Target, dihydrofolate reductase from Lactobacillaceae: MVGMTKIAFVYAEDEAGWIGVNQKLPWHIAEDLKHFKQVTMGHPVIMGRKTFDSIGRPLPKRTNVVISRSSKPLDSVVLVHSVPELLGWMKQADEEEPYMVIGGAQIFRALIPYVNVLYRTVVAGDHHGDTKMPAIDLTNWTLVNKKAGSKNDSANAYWFEKWVLNEEQDGEVHQ

Starting design, a 70-residue minibinder: NAEIERLARRLRQARDPREVERLARELVRAVKREERRAARGEAPSVFSTRESSKTLIAMILAFSLVPDGQ

Modelled complex:
Amino acid sequence: MVGMTKIAFVYAEDEAGWIGVNQKLPWHIAEDLKHFKQVTMGHPVIMGRKTFDSIGRPLPKRTNVVISRSSKPLDSVVLVHSVPELLGWMKQADEEEPYMVIGGAQIFRALIPYVNVLYRTVVAGDHHGDTKMPAIDLTNWTLVNKKAGSKNDSANAYWFEKWVLNEEQDGEVHQ
Amino acid sequence: NAEIERLARRLRQARDPREVERLARELVRAVKREERRAARGEAPSVFSTRESSKTLIAMILAFSLVPDGQ
Repeated sequence: MVGMTKIAFVYAEDEAGWIGVNQKLPWHIAEDLKHFKQVTMGHPVIMGRKTFDSIGRPLPKRTNVVISRSSKPLDSVVLVHSVPELLGWMKQADEEEPYMVIGGAQIFRALIPYVNVLYRTVVAGDHHGDTKMPAIDLTNWTLVNKKAGSKNDSANAYWFEKWVLNEEQDGEVHQ
Repeated sequence: NAEIERLARRLRQARDPREVERLARELVRAVKREERRAARGEAPSVFSTRESSKTLIAMILAFSLVPDGQ
């Protein structure tokens, strides 16, 4: 079978679905940062302009792809102006799949129809963040890996999940 | 965690590649030290919401710049 382009979301959310760079994080922050590096290294990373501006420079050793409606040039990144332009670029790119979408929420929302891998960090509790992760219907997805954080205890619960979209198995069964 | 915030701000503002790399190493060490302090009950278990997204993203950058020692 000719495979679809592998596009992954990389994100962390609490159990209430809050994501965001501004949320309080449990004291596993170093482990989550290391996990982020491990899953994205060597792959292209895709982000919105606001996320890129907050970083201030390209993440090293990864092609940085920025989606922005602005025509203002950016040094050392691949600049695209729409989802169709991004997809067109991906067809011609010589990059190691999956393409790793790192946010923000608007970018996640726009790319839900195309995503087929999730690297999801779940943090226990409701931390009342400022941005919700768009809902993703996981009915046709398989959890292929779940690993508890190395410092899980009653005060700090978190885990790392990998989900993969089921192919060729659109269900006909509805309850 | 004023040290983490100061290092994050300096890292975002640095232009010299050598200073960027040095600040990234210092920030990684500061984050790991604070994590250890929290594990011993000597520091809060979570960052406060007053820490900006810029501080978190600077930590993402720092961990990306520092080679894995392990």

The site centers on two stretches of the target, Q23 to K37 and D53 to R62. Helix 3 of the binder lies against hydrophobic target residues I29, L33, F36, I55, L59 and P60, while helix 2 and the following loop meet target W27. Binder S64 hydrogen-bonds to target R62, binder D68 forms a salt bridge with target K37, and the binder backbone at L11 and A14 holds target R57. All effects on binding, and the structures behind them, are computed predictions rather than laboratory measurements. Below, target residues are marked as such, and all others belong to the binder.

Predicted binding after L11A+I60V+L61Y+F63V is worse than that of the working design, initially the starting sequence. The mutant cannot be placed reliably, so only the old contacts offer clues. In helix 3, I60 rests against target L33, F36 and L59, L61 against target R57, and F63 against target A30 and L33. The smaller valines may underfill this hydrophobic surface, though their effect cannot be separated from the other mutations.

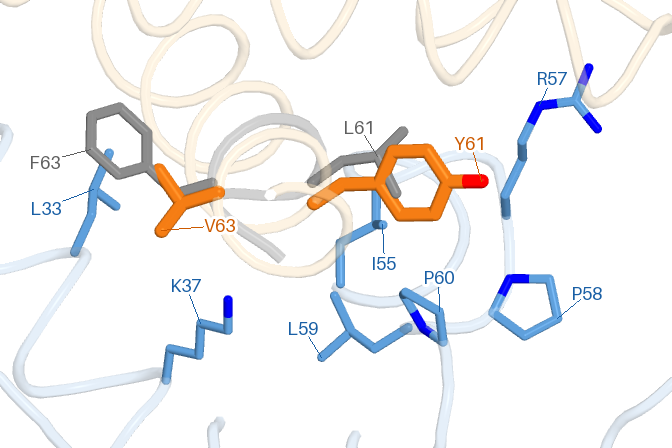
L61Y and F63V, with old side chains in gray, new ones in orange and target residues, including L33, K37, R57 and P60, in blue. Throughout, dashed lines are the polar contacts of just the one model drawn; the text follows the consensus of the predictions, so the two can differ.

If the binder takes on L11D+P67Q, its engagement with the target is predicted to be severely impaired. No dependable complex emerges. L11 in helix 1 bonds to target R57 through its backbone, which aspartate could also do, so a charge here may instead disturb the binder's own packing. P67, in the tail, only grazes target K37.

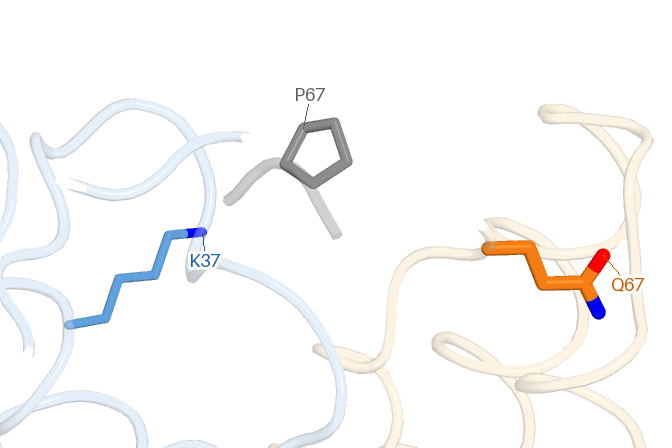
P67Q near target K37, with the mutant overlaid on the earlier pose.

With E51Y+F63W, predicted binding improves. Loop residue E51 has no lasting partner, whereas Y51 lies against target H28. W63 keeps the contacts with target A30, L33 and K37 and extends to target K34. The binder shifts, trading contacts with target W27 for hydrogen bonds from E35 to the target A30 backbone and from the R12 backbone to target R57. Added aromatic surface plausibly helps, and both mutations enter the working design.

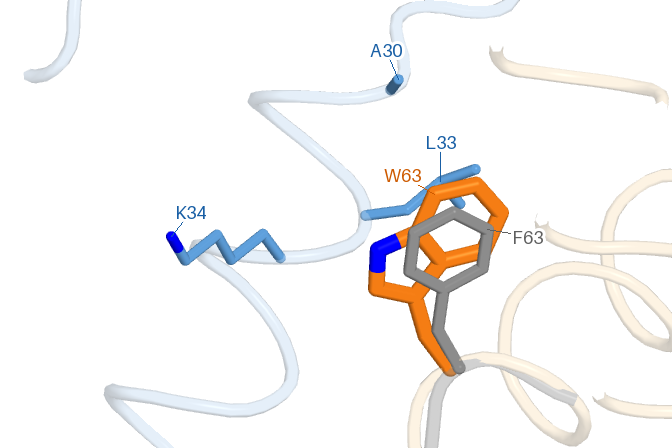
F63W beside target A30, L33 and K34.

Modelled binding after R12G+V31I+I57V+D68E falls below that of the working design. V57 still meets target S54 and I55, and I31 in helix 2 remains peripheral. However, G12 loses the backbone bond to target R57, and E68 loses the salt bridge to target K37 despite keeping its charge. Glycine may loosen helix 1, and glutamate may have unsuitable reach.

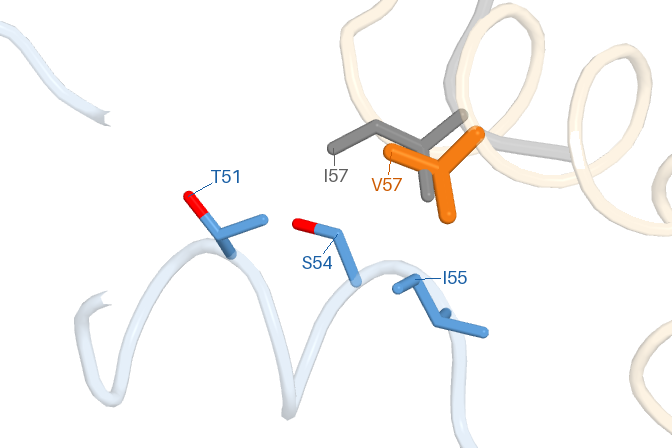
I57V beside target T51, S54 and I55.

Given R12Y+K54E+L56S+P67I, the binder is expected to engage far more weakly. Y12 adds contacts along target D53 to G56, E54 brushes target S54, and I67 sits clear. In helix 3, S56 retains target L25 but loses target H28. A small polar group replacing leucine could be costly, but the contacts do not explain so large a drop.

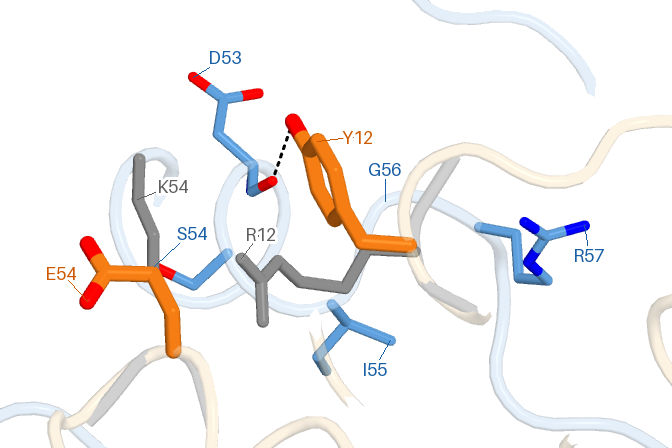
R12Y and K54E with target residues D53 through R57.

With W63R+S64V, computed binding suffers badly, and the mutant finds no settled position. Arginine puts a positive charge where tryptophan covers target A30, L33 and K34, close to target K37. Valine lacks the hydroxyl with which S64 bonds to target R62. Either repulsion or the missing bond could contribute.

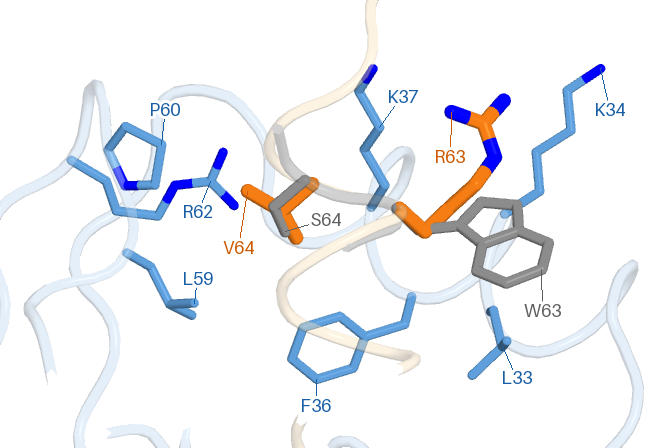
W63R and S64V with target residues including L33, K34, K37 and R62.

Predicted binding after K32M+T49Q+S52Y+D68Y is far worse than that of the working design. The new contacts are too uncertain to read. Beforehand, K32 is off the interface, loop residue T49 leans on target H28, and S52 skims target Q23 and K24. Larger side chains may crowd this loop, and Y68 cannot form the salt bridge to target K37.

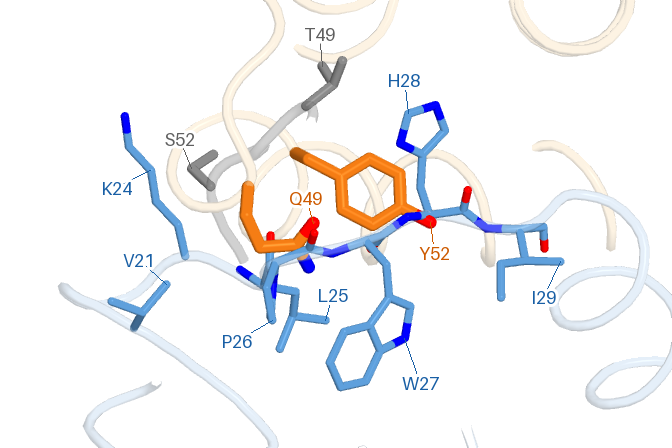
T49Q and S52Y near target K24 through I29, with the mutant overlaid on the earlier pose.

If the binder carries R12E+A14S+F47L+S64E, its modelled engagement is greatly impaired, and its placement becomes doubtful. Positions 12 and 14 normally offer backbone bonds to target R57, while loop residue F47 nestles among target I29, V123, H127 and N156. Leucine may fit that patch less well, and glutamate may be too long for the spot S64 occupies beside target P60 and R62.

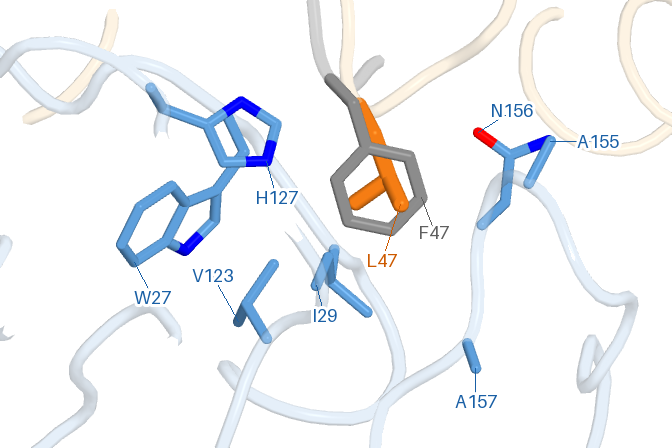
F47L among target residues including I29, V123, H127 and N156.

For R12N+F47W+V66L+D68E, predicted binding suffers heavily, again without a trustworthy complex. Tryptophan may be too bulky for the F47 patch, and D68E has already coincided with a lost salt bridge. R12 and V66 bond through their backbones, to target R57 and K37 respectively, so their old contacts say little about side-chain preference.

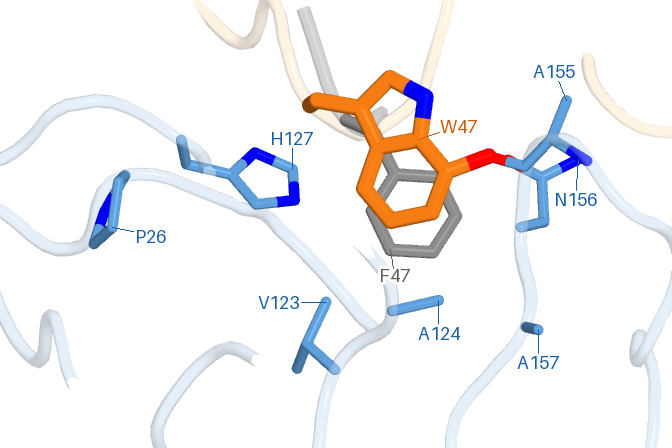
F47W near target residues including P26, V123, H127 and N156.

Computed binding after E35D+F47K is on par with that of the working design, and neither mutation is kept. K47 abandons the phenylalanine's patch and the binder shifts. In helix 2, D35 gives up a salt bridge to target K151 but lies against target H28 and A30 and bonds to the backbone of target I29 and A30. I60 also picks up target L59. These gains may offset the losses, so F47 appears dispensable in this setting.

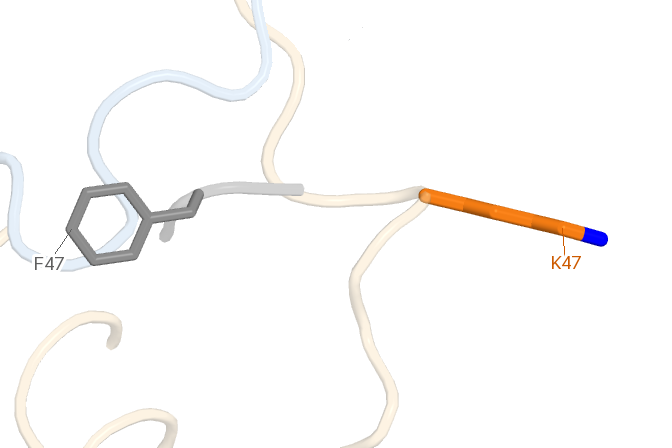
F47K, with the old binder overlaid on the new pose and no target residue near enough to draw.

If the binder takes on R12L+I60W, its engagement is predicted to weaken sharply. L12 keeps the backbone bond to target R57 and adds target I55, while W60 reaches beyond target F36 to target L33 and I102. Elsewhere, E35 loses target K151, S45 loses target N156, and F47 loses target I29. The large ring may wedge helix 3 out of position, gaining local contact at the expense of the wider interface.

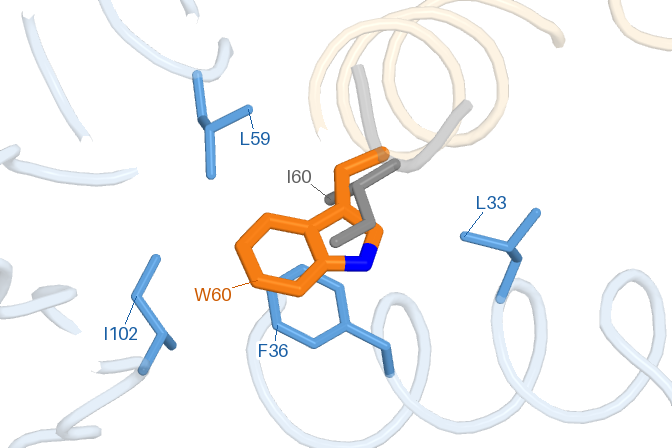
I60W among target L33, F36, L59 and I102.

With P67Q+D68E, modelled binding suffers. Both tail residues let go of target K37, and farther away T49 and M59 leave target H28 and E35 leaves target K151. Glutamate again fails to reproduce the aspartate's salt bridge, although removing the rigid proline may also loosen the tail.

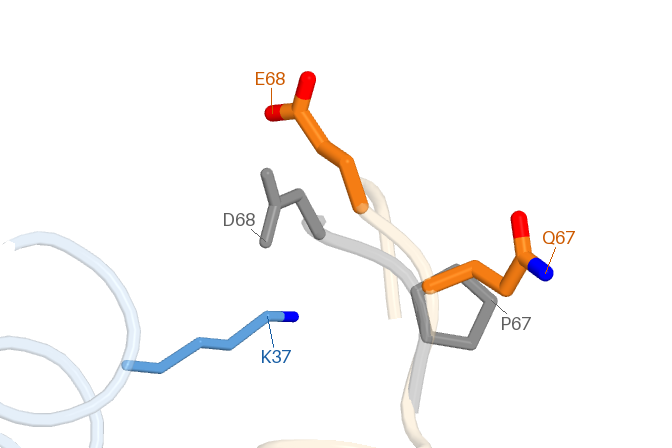
D68E and P67Q with target K37.

Predicted binding after V46I+L56M+L61F+W63Y roughly matches that of the working design, which stays as it is. Loop residue I46 holds target H28 as valine does. F61 keeps target R57 and exchanges target I55 for target L59 and P60, while M56 loses target H28 and Y63 loses target A30. The gains and losses seem to cancel.

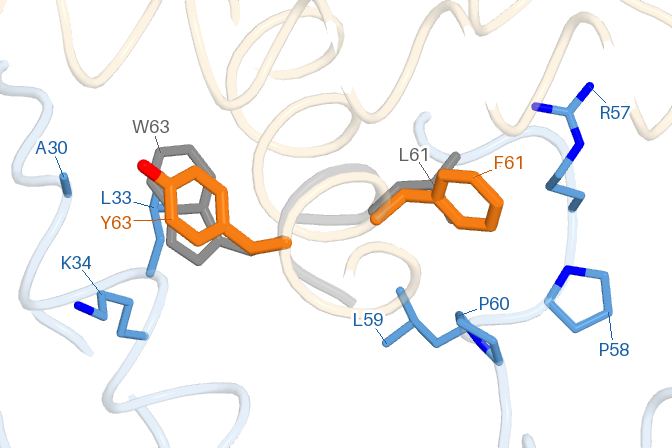
W63Y and L61F with target A30, L33, K34 and R57 through P60.

Given K32I+S53R+M59R+L65P, the binder's engagement is expected to be impaired. It docks differently, with I32, R53 and P65 making no sustained contact. M59 had covered target H28 and L33, whereas R59 sits near the like charge of target K162. Proline gives up the L65 contact with target P60 and may distort the end of helix 3.

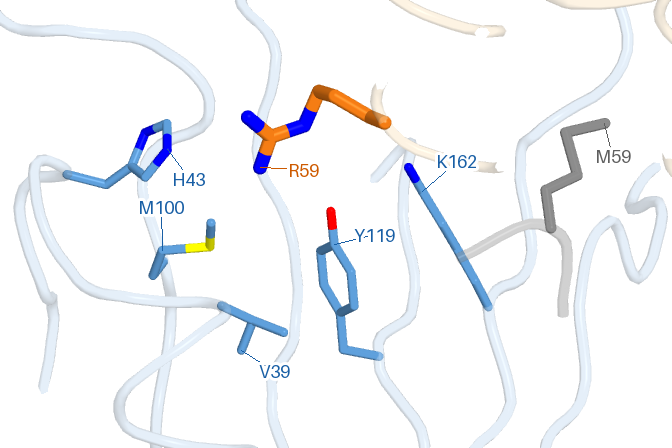
M59R near target residues including M100, Y119 and K162, with the old binder overlaid on the new pose.

With V46I+I57G+L61F+W63F, predicted binding improves greatly, and all four mutations enter the working design. I46 moves from target H28 to target N156, F61 lies against target R57 and P60, and the restored F63 covers target A30, L33 and K34. G57 only skims target S54 and I55, but S53 now hydrogen-bonds to target S54, and R12 to the target D53 backbone. Removing the isoleucine side chain may let the helix settle closer. Since V46I and L61F also appear in a mutant with no net gain, the difference probably involves G57, F63 or the retained L56.

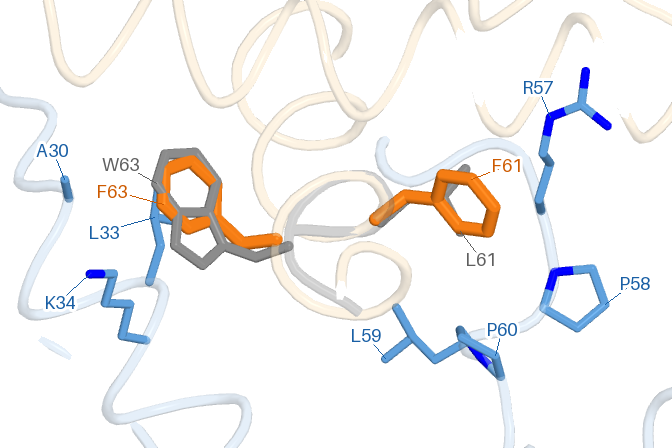
W63F and L61F with target A30, L33, K34 and R57 through P60.

Modelled binding after R12Q+E34L is level with that of the working design, and neither mutation is retained. Q12 keeps a bond to the target S54 backbone and swaps the one to target D53 for a backbone bond to target R57, apparently an even trade. In helix 2, L34 is as marginal to target H28 as E34.

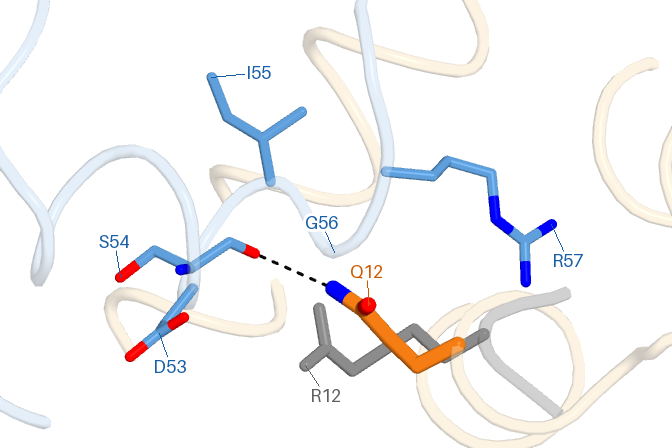
R12Q beside target D53 through R57.

The top-ranked design is V46I+E51Y+I57G+L61F relative to the start, and is predicted to bind far better: NAEIERLARRLRQARDPREVERLARELVRAVKREERRAARGEAPSIFSTRYSSKTLGAMIFAFSLVPDGQ

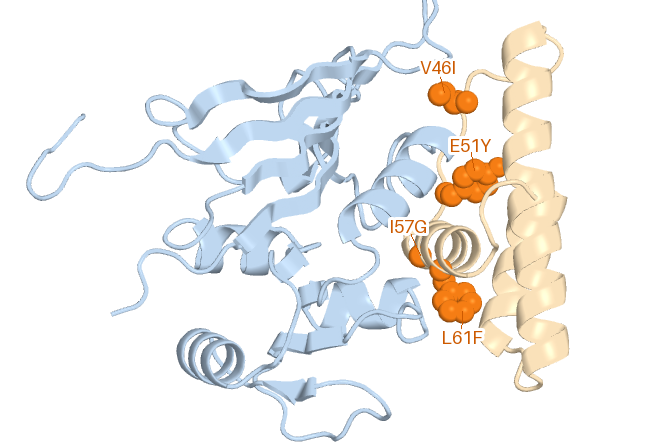
The final complex, with the target in pale blue, the binder in pale orange and side chains that differ from the start as orange spheres.

The predictions favor a hydrophobic face on helix 3 with carefully sized side chains: L56 against target L25, I60 against target F36, F61 and L65 against target P60, and an aromatic ring at 63 over target L33 and K34. The best combination leaves position 57 as glycine. In the preceding loop, it places Y51 against target H28, and I46 and F47 near target N156, although a shifted pose can do without F47.

Around this core, the predictions favor short polar side chains, with S53 bonding to target S54, S64 to target R62 and D68 to target K37, while the backbone at 11 and 14 holds target R57. They argue against charge at 11, 59 or 63, serine at 56, valine or tryptophan at 60, proline at 65, and replacing S64 or D68, even with glutamate at 68. Every mutant combines several mutations, so each of these preferences is an inference from combinations.